# Nanobody design against a Streptococcus DNA-binding protein

Target, a DNA-binding protein from Streptococcus: MNIKYISVENSIAEWADKKGILKRWDGLNQYTLSRWIKEMRENRTFSMYVINPTHKLVFINLEGFESFLRW

Starting nanobody, numbered sequentially along the chain: QVQLQESGGGLVQAGGSLRLSCAAAGRTSSLRFMGWFRQAPGKEREFVGTMFWGGGLTYYADSVKGRFIISRDNAKNTVYLQMNSLKPEDTAVYYCAATSSNSGYESSIQYWGQGTQVTVSS

Here is the predicted structure of the unmutated complex.
Amino acid sequence: MNIKYISVENSIAEWADKKGILKRWDGLNQYTLSRWIKEMRENRTFSMYVINPTHKLVFINLEGFESFLRW
Amino acid sequence: QVQLQESGGGLVQAGGSLRLSCAAAGRTSSLRFMGWFRQAPGKEREFVGTMFWGGGLTYYADSVKGRFIISRDNAKNTVYLQMNSLKPEDTAVYYCAATSSNSGYESSIQYWGQGTQVTVSS
């Protein structure tokens, strides 16, 4: 998978929604991201990096996501 | 092990403002979400808004977005709900809610306040 990190302007938050993740990792598609979020949620090492403020919203810790990609 | 105490409810005219407070006491260091739900007579309790404690991110129901603002005072373990441009349909009992879960929706809430009545007259 050919994925590149792209910095977003005024990105001071540690957390991003799916849209923010897709903007930052060029070449990553929504299906792969959804699968990885599920894997992170089910893994004790990474579950703390995925939060659901509501049923409709998911936010992912940027450093946790980078760690997951290298895992 | 966490106790929540709401305050600030009352009667207000449509278009007015009201600020609710929720003070948390006890073993609060593990909390991840603190927020607000409300229940109007004859209706199911509904999500109003929440704050993710770790990063301070806030999320709101569409019906209150732009009118309600959640803020906090870290020194006092207190979250606030500033309610502006109030409408009669905002009339409800407002509940403070807190959880150490990674999810902030109703079924994941571990701690509830007693509720405070907000009544908006037309």

Nothing here has been assayed: all structures and effects on binding are a model's predictions.

## CDR3 and the target's Asn52 to His55 loop

The first design, G104D in the nanobody's CDR3, is a much poorer predicted binder than the starting sequence. Binder Gly104 makes a backbone-to-backbone hydrogen bond with target Asn52, and with aspartate there the complex cannot be modelled with confidence. Such a bond draws the main chains close together, which may leave little room for a side chain. The starting sequence remains the running best.

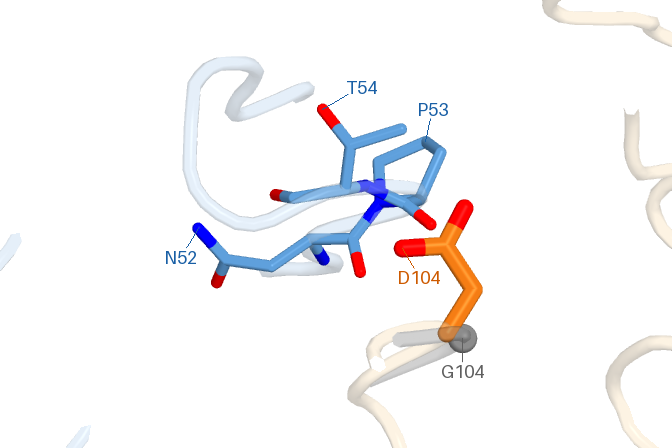
G104D overlaid on the starting pose, with the old residue in gray, the new side chain in orange and target Asn52, Pro53 and Thr54 in blue. Throughout, dashed lines are the polar contacts of just the one model drawn; only those that persist from model to model count as bonds in the text.

With G104H, predicted binding is reduced. No reliable pose emerges, so the fate of the backbone bond to target Asn52 is unknown. Histidine is mostly neutral, which suggests that the difficulty at this position goes beyond aspartate's negative charge.

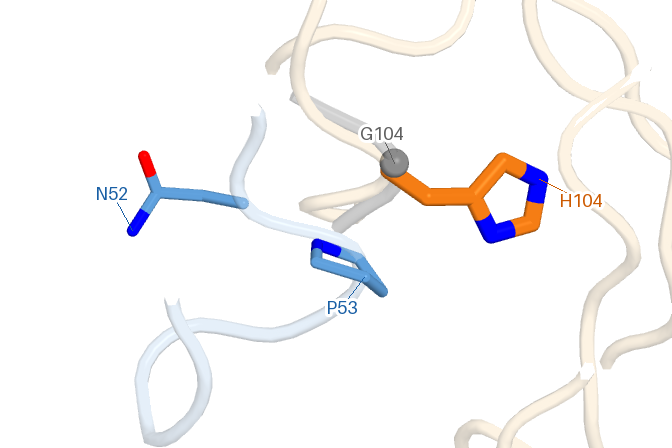
G104H overlaid on the starting pose, beside target Asn52 and Pro53.

Y105H, one residue further along CDR3, gives a poorer predicted binder. Binder Tyr105 rests against target Thr54 and His55, whereas the histidine design has no dependable placement. A smaller, more polar ring may cover this stretch of loop less well.

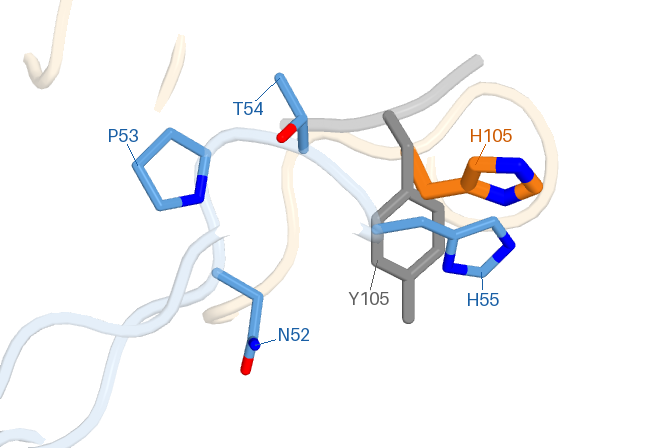
Y105H with the target loop from Asn52 to His55.

The replacement G104I reduces predicted binding. It puts a branched hydrophobic side chain where the binder's glycine meets the backbone of target Asn52, and the modelled complex becomes uncertain. Since nonpolar, polar and charged replacements all fall short, glycine's small size or backbone freedom is probably what matters.

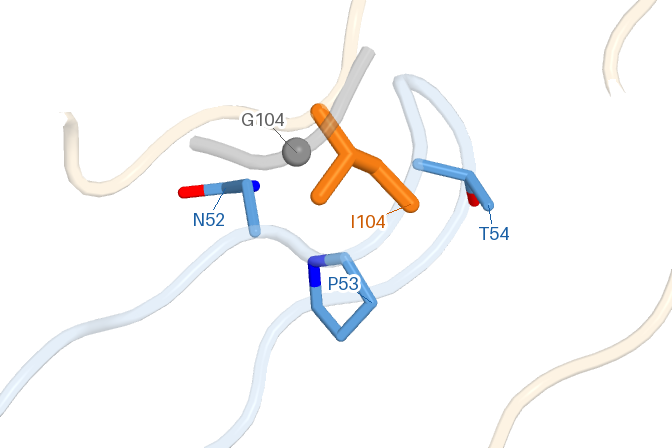
G104I superimposed on the starting pose, near target Asn52, Pro53 and Thr54.

## CDR2 and the surface around target Trp15

F52V, in CDR2, is a poorer predicted binder than the running best, which is still the starting sequence. Binder Phe52 lies against target Trp15 and Ile51, a hydrophobic surface well suited to a phenyl ring. Valine is also nonpolar but may be too short to span these residues, though its pose is too uncertain to confirm this.

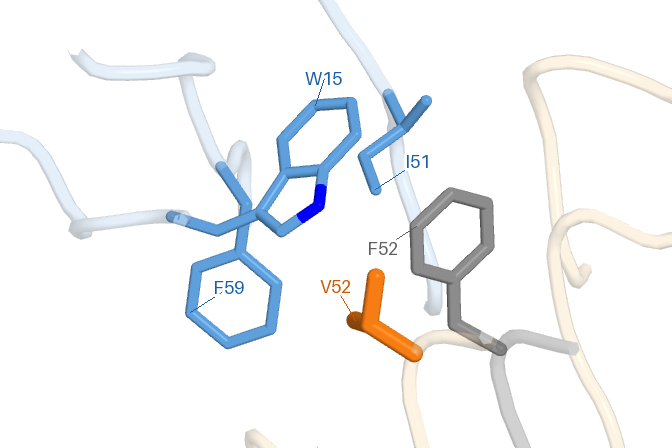
F52V with target Trp15, Ile51 and Phe59.

With W53L, at the next CDR2 position, predicted binding is improved, and this design becomes the running best. Neither the binder's original Trp53 nor its new Leu53 keeps a consistent contact with the target, so the contacts do not explain the gain. An indirect effect on the shape of CDR2 is possible.

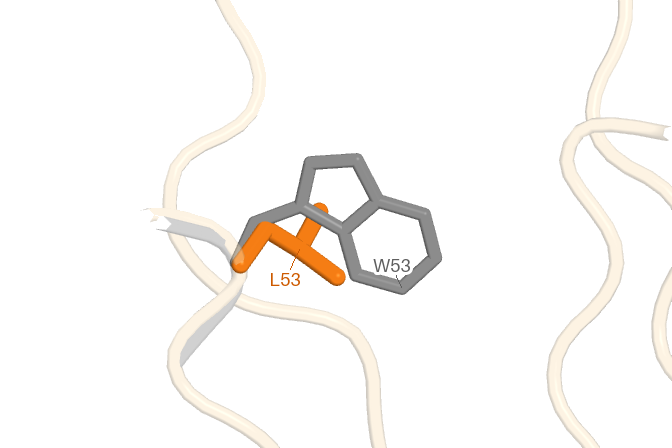
W53L with the earlier binder overlaid on the new pose and no target residue near enough to draw.

Adding G56R leaves predicted binding essentially unchanged, and the replacement is not kept. Binder Gly56 has no lasting contact with the target, and the arginine only grazes target Ile12. The neighboring binder residue Leu57 also comes to rest on target Trp15, but these additions bring no clear net benefit.

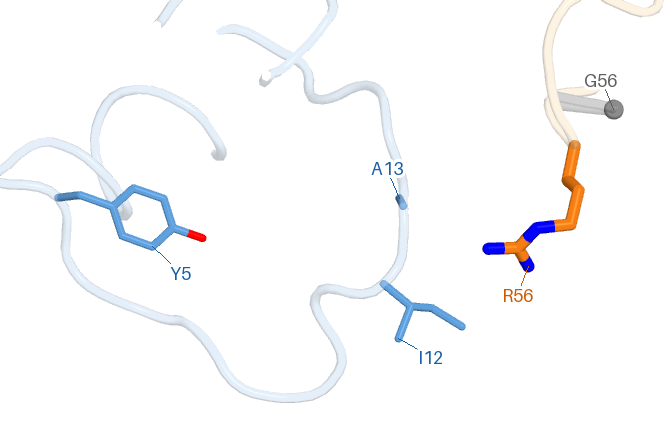
G56R with target Tyr5, Ile12 and Ala13.

L57M makes a better predicted binder, so the running best is now W53L+L57M. In the previous running best, binder Leu57 does not reliably reach the target, whereas Met57 settles against target Trp15. Methionine is unbranched and flexible, and its sulfur interacts favorably with aromatic rings, so it may fit the indole more comfortably than leucine can.

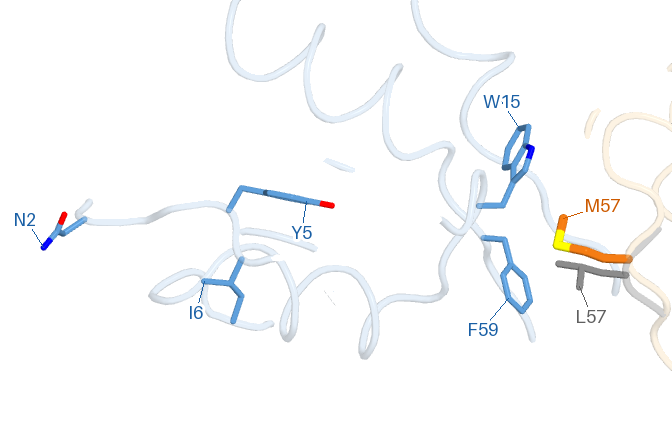
L57M with target Trp15 and nearby Asn2, Tyr5, Ile6 and Phe59.

## CDR3 and CDR1 along target Ser47 to His55

Predicted binding is sharply reduced by N102G in CDR3. Binder Asn102 hydrogen bonds to the backbone of target Ser47, in a helix, while its main chain pairs with that of target Asn52. Glycine preserves the main-chain pairing but loses the bond to Ser47, suggesting that the asparagine side chain is an important anchor.

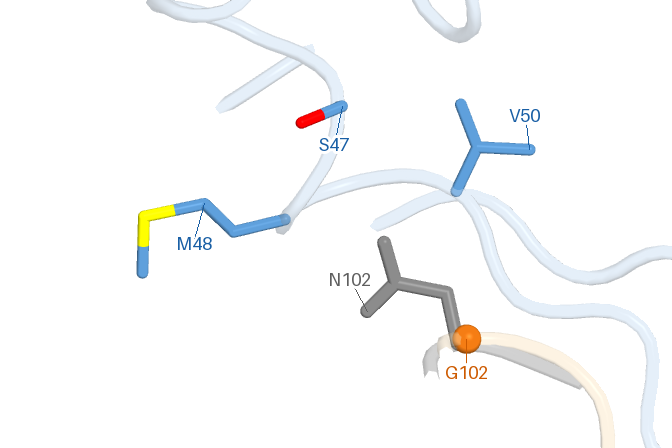
N102G with target Ser47, Met48 and Val50.

Y105H, now made on W53L+L57M, again yields a poorer predicted binder. This time the contacts can be compared: binder His105 stays against target His55 but gives up the contact that tyrosine makes with target Thr54. That fits the idea that the smaller ring covers too little of the loop.

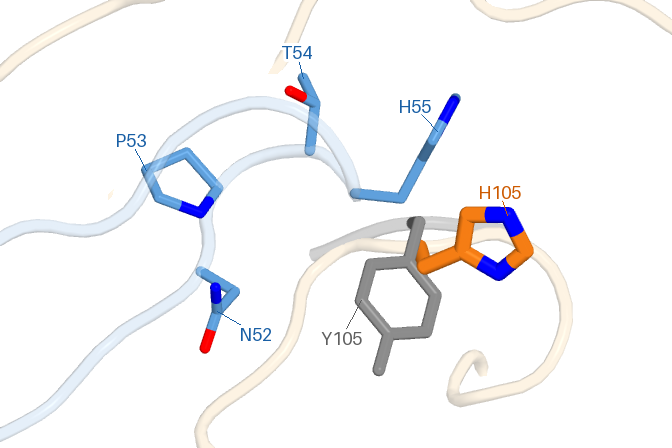
Y105H in the W53L+L57M background, with target Asn52, Pro53, Thr54 and His55.

The G104S design is a much poorer predicted binder than the running best. Binder Ser104 retains the backbone bond to target Asn52 and even adds a hydrogen bond to the backbone of target Pro53, so the contacts alone do not account for the loss. One possibility is that CDR3 needs a backbone conformation here that only glycine adopts easily, and an extra hydrogen bond cannot repay the strain.

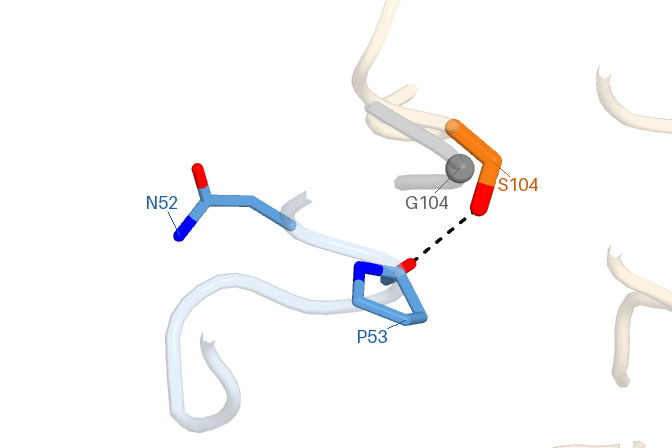
G104S beside target Asn52 and Pro53.

With N102S, predicted binding is greatly reduced. Like glycine at this binder position, serine keeps the main-chain pairing with target Asn52 and lacks the bond to target Ser47. Its hydroxyl can form hydrogen bonds, but it probably cannot reach as far as the amide of asparagine.

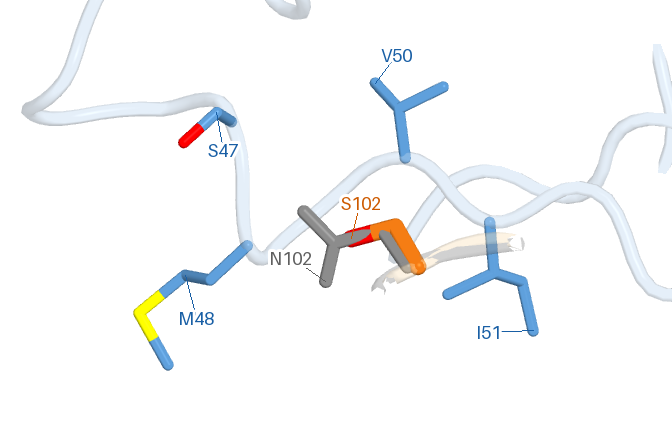
N102S with target Ser47, Met48, Val50 and Ile51.

Y105L is a poorer predicted binder. Binder Leu105 touches target Thr54 and His55, as tyrosine does, and binder Asn102 gains a contact with target Ile51. No lost partner explains the result, although a flat aromatic ring may match this loop better than a branched aliphatic group.

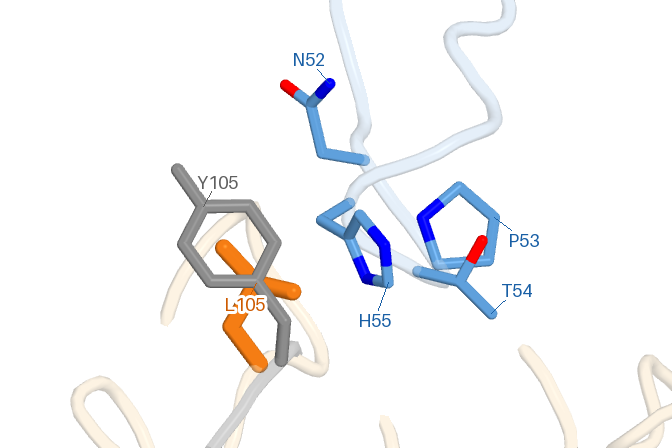
Y105L alongside target residues Asn52 to His55.

In CDR1, R32F strongly reduces predicted binding. Binder Arg32 hydrogen bonds to the backbone of target Met48, a helical residue, and the phenylalanine design cannot be placed on the target with any certainty. A phenyl ring has no donor to offer a backbone carbonyl, so loss of that bond is a likely cause.

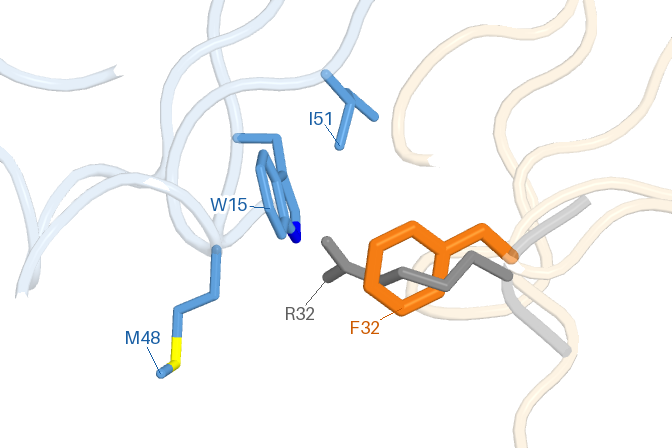
R32F with target Trp15, Met48 and Ile51.

Back in CDR3, Y105W gives a poorer predicted binder. Binder Trp105 maintains the contacts with target Thr54 and His55 and extends to target Asn52, so wider coverage is not enough. Taken with the histidine and leucine designs, this suggests a preference for tyrosine's particular shape or its hydroxyl, which these replacements do not distinguish.

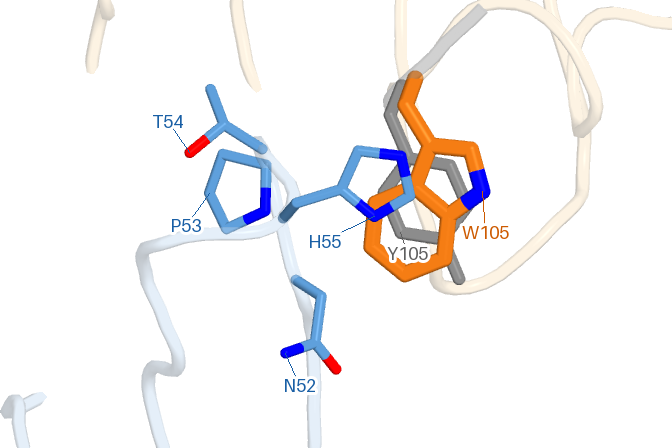
Y105W with target Asn52, Pro53, Thr54 and His55.

R32V produces a much poorer predicted binder, leaving W53L+L57M as the running best. Valine cannot reproduce the hydrogen bond from binder Arg32 to target Met48, and no trustworthy pose is found. Small and large hydrophobic replacements fare alike here, which points to a need for arginine's reach and polar, charged tip.

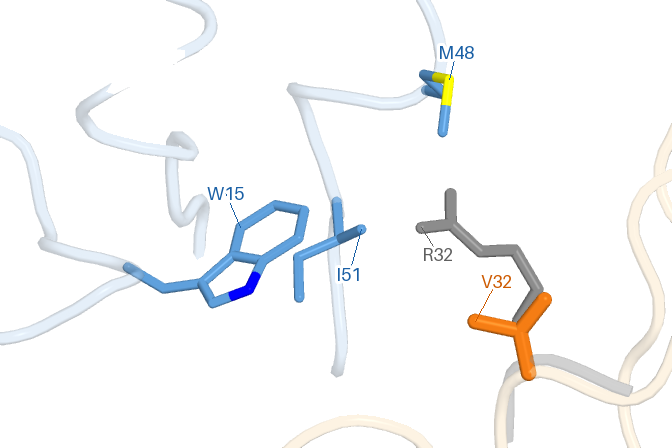
R32V overlaid on the earlier design's pose, with target Trp15, Met48 and Ile51.

## CDR2 and the target's hydrophobic side chains

With F52Y, predicted binding is greatly reduced. Binder Tyr52 meets target Trp15 and Ile51 just as phenylalanine does, so the contact partners offer no explanation. The added hydroxyl may crowd a close-fitting site or be buried without a hydrogen-bond partner. Together with the valine result, this suggests that the site prefers a plain phenyl ring.

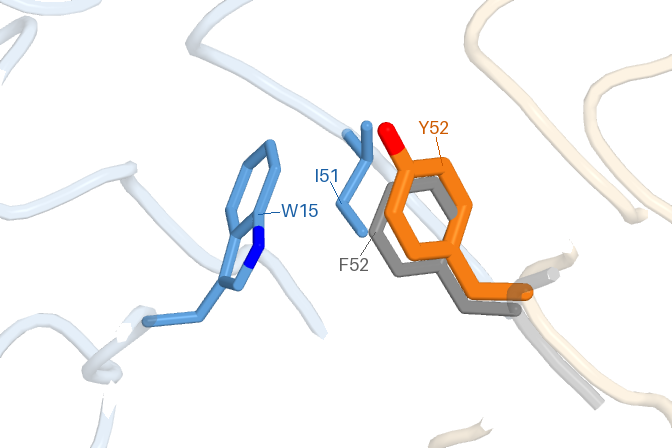
F52Y beside target Trp15 and Ile51.

Y59W is a better predicted binder and joins W53L+L57M in the running best. Binder Trp59 lies against the same target residues as the tyrosine it replaces: Pro53, Leu57 and Phe59. These are all nonpolar, and the broader indole may cover them more completely, though the unchanged partners leave that as an inference.

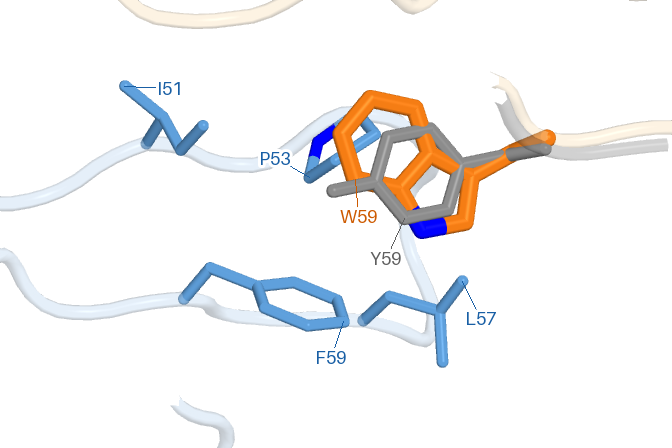
Y59W with target Ile51, Pro53, Leu57 and Phe59.

M57F reduces predicted binding relative to that design, so methionine stays. Binder Phe57 still contacts target Trp15, but the nanobody shifts its position on the target. A rigid ring may force the surrounding interface to adjust, whereas methionine can bend to fit the available space.

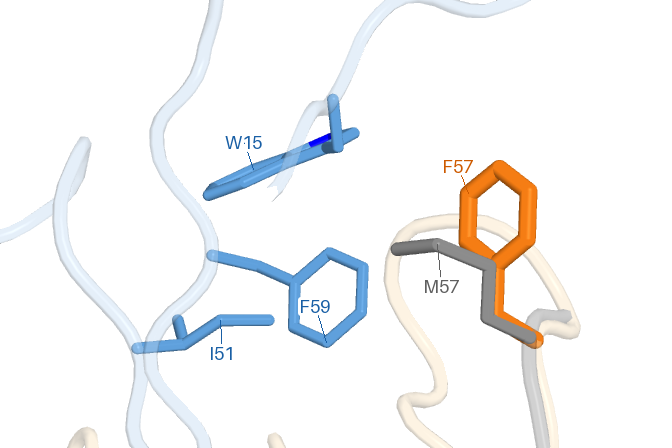
M57F with target Trp15, Ile51 and Phe59.

## The interface as a whole

The best design overall is W53L+L57M+Y59W, with every retained replacement in CDR2. It is a much better predicted binder than the starting nanobody, and its interface is modelled with confidence.

Final sequence: QVQLQESGGGLVQAGGSLRLSCAAAGRTSSLRFMGWFRQAPGKEREFVGTMFLGGGMTWYADSVKGRFIISRDNAKNTVYLQMNSLKPEDTAVYYCAATSSNSGYESSIQYWGQGTQVTVSS

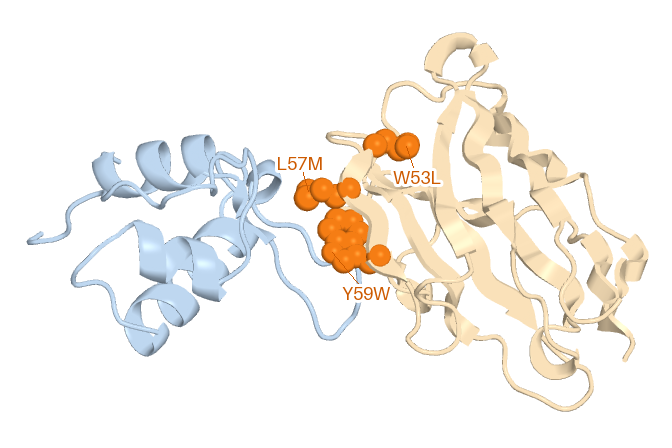
The final complex, with the target in pale blue, the binder in pale orange and the side chains of W53L+L57M+Y59W as orange spheres.

The predictions favor a binder that hydrogen bonds to the target's backbone between Ser47 and Asn52. Binder Arg32 reaches target Met48, binder Asn102 reaches target Ser47, and the main chains of binder Asn102 and Gly104 pair with target Asn52. Hydrophobic residues at binder position 32 and shorter ones at 102 are best avoided, as is adding a side chain at 104, even one as small as serine's. At binder position 105, tyrosine is preferred to histidine, leucine or tryptophan for covering target Thr54 and His55.

For the target's nonpolar surface, the predictions favor hydrophobic side chains matched to each site. On the binder these are Phe52 against target Trp15 and Ile51, a flexible Met57 against target Trp15, and a broad Trp59 over target Pro53, Leu57 and Phe59. Valine or tyrosine at binder position 52 and phenylalanine at 57 are disfavored, while leucine is preferred to tryptophan at 53 despite having no stable contact. Binder Phe33, against target Ile51 and Pro53, and framework Phe47, against target Thr54, complete the interface but remain untested. Added bulk or an added contact does not by itself improve predicted binding, and the favored design preserves the backbone hydrogen bonds while refining the fit of CDR2.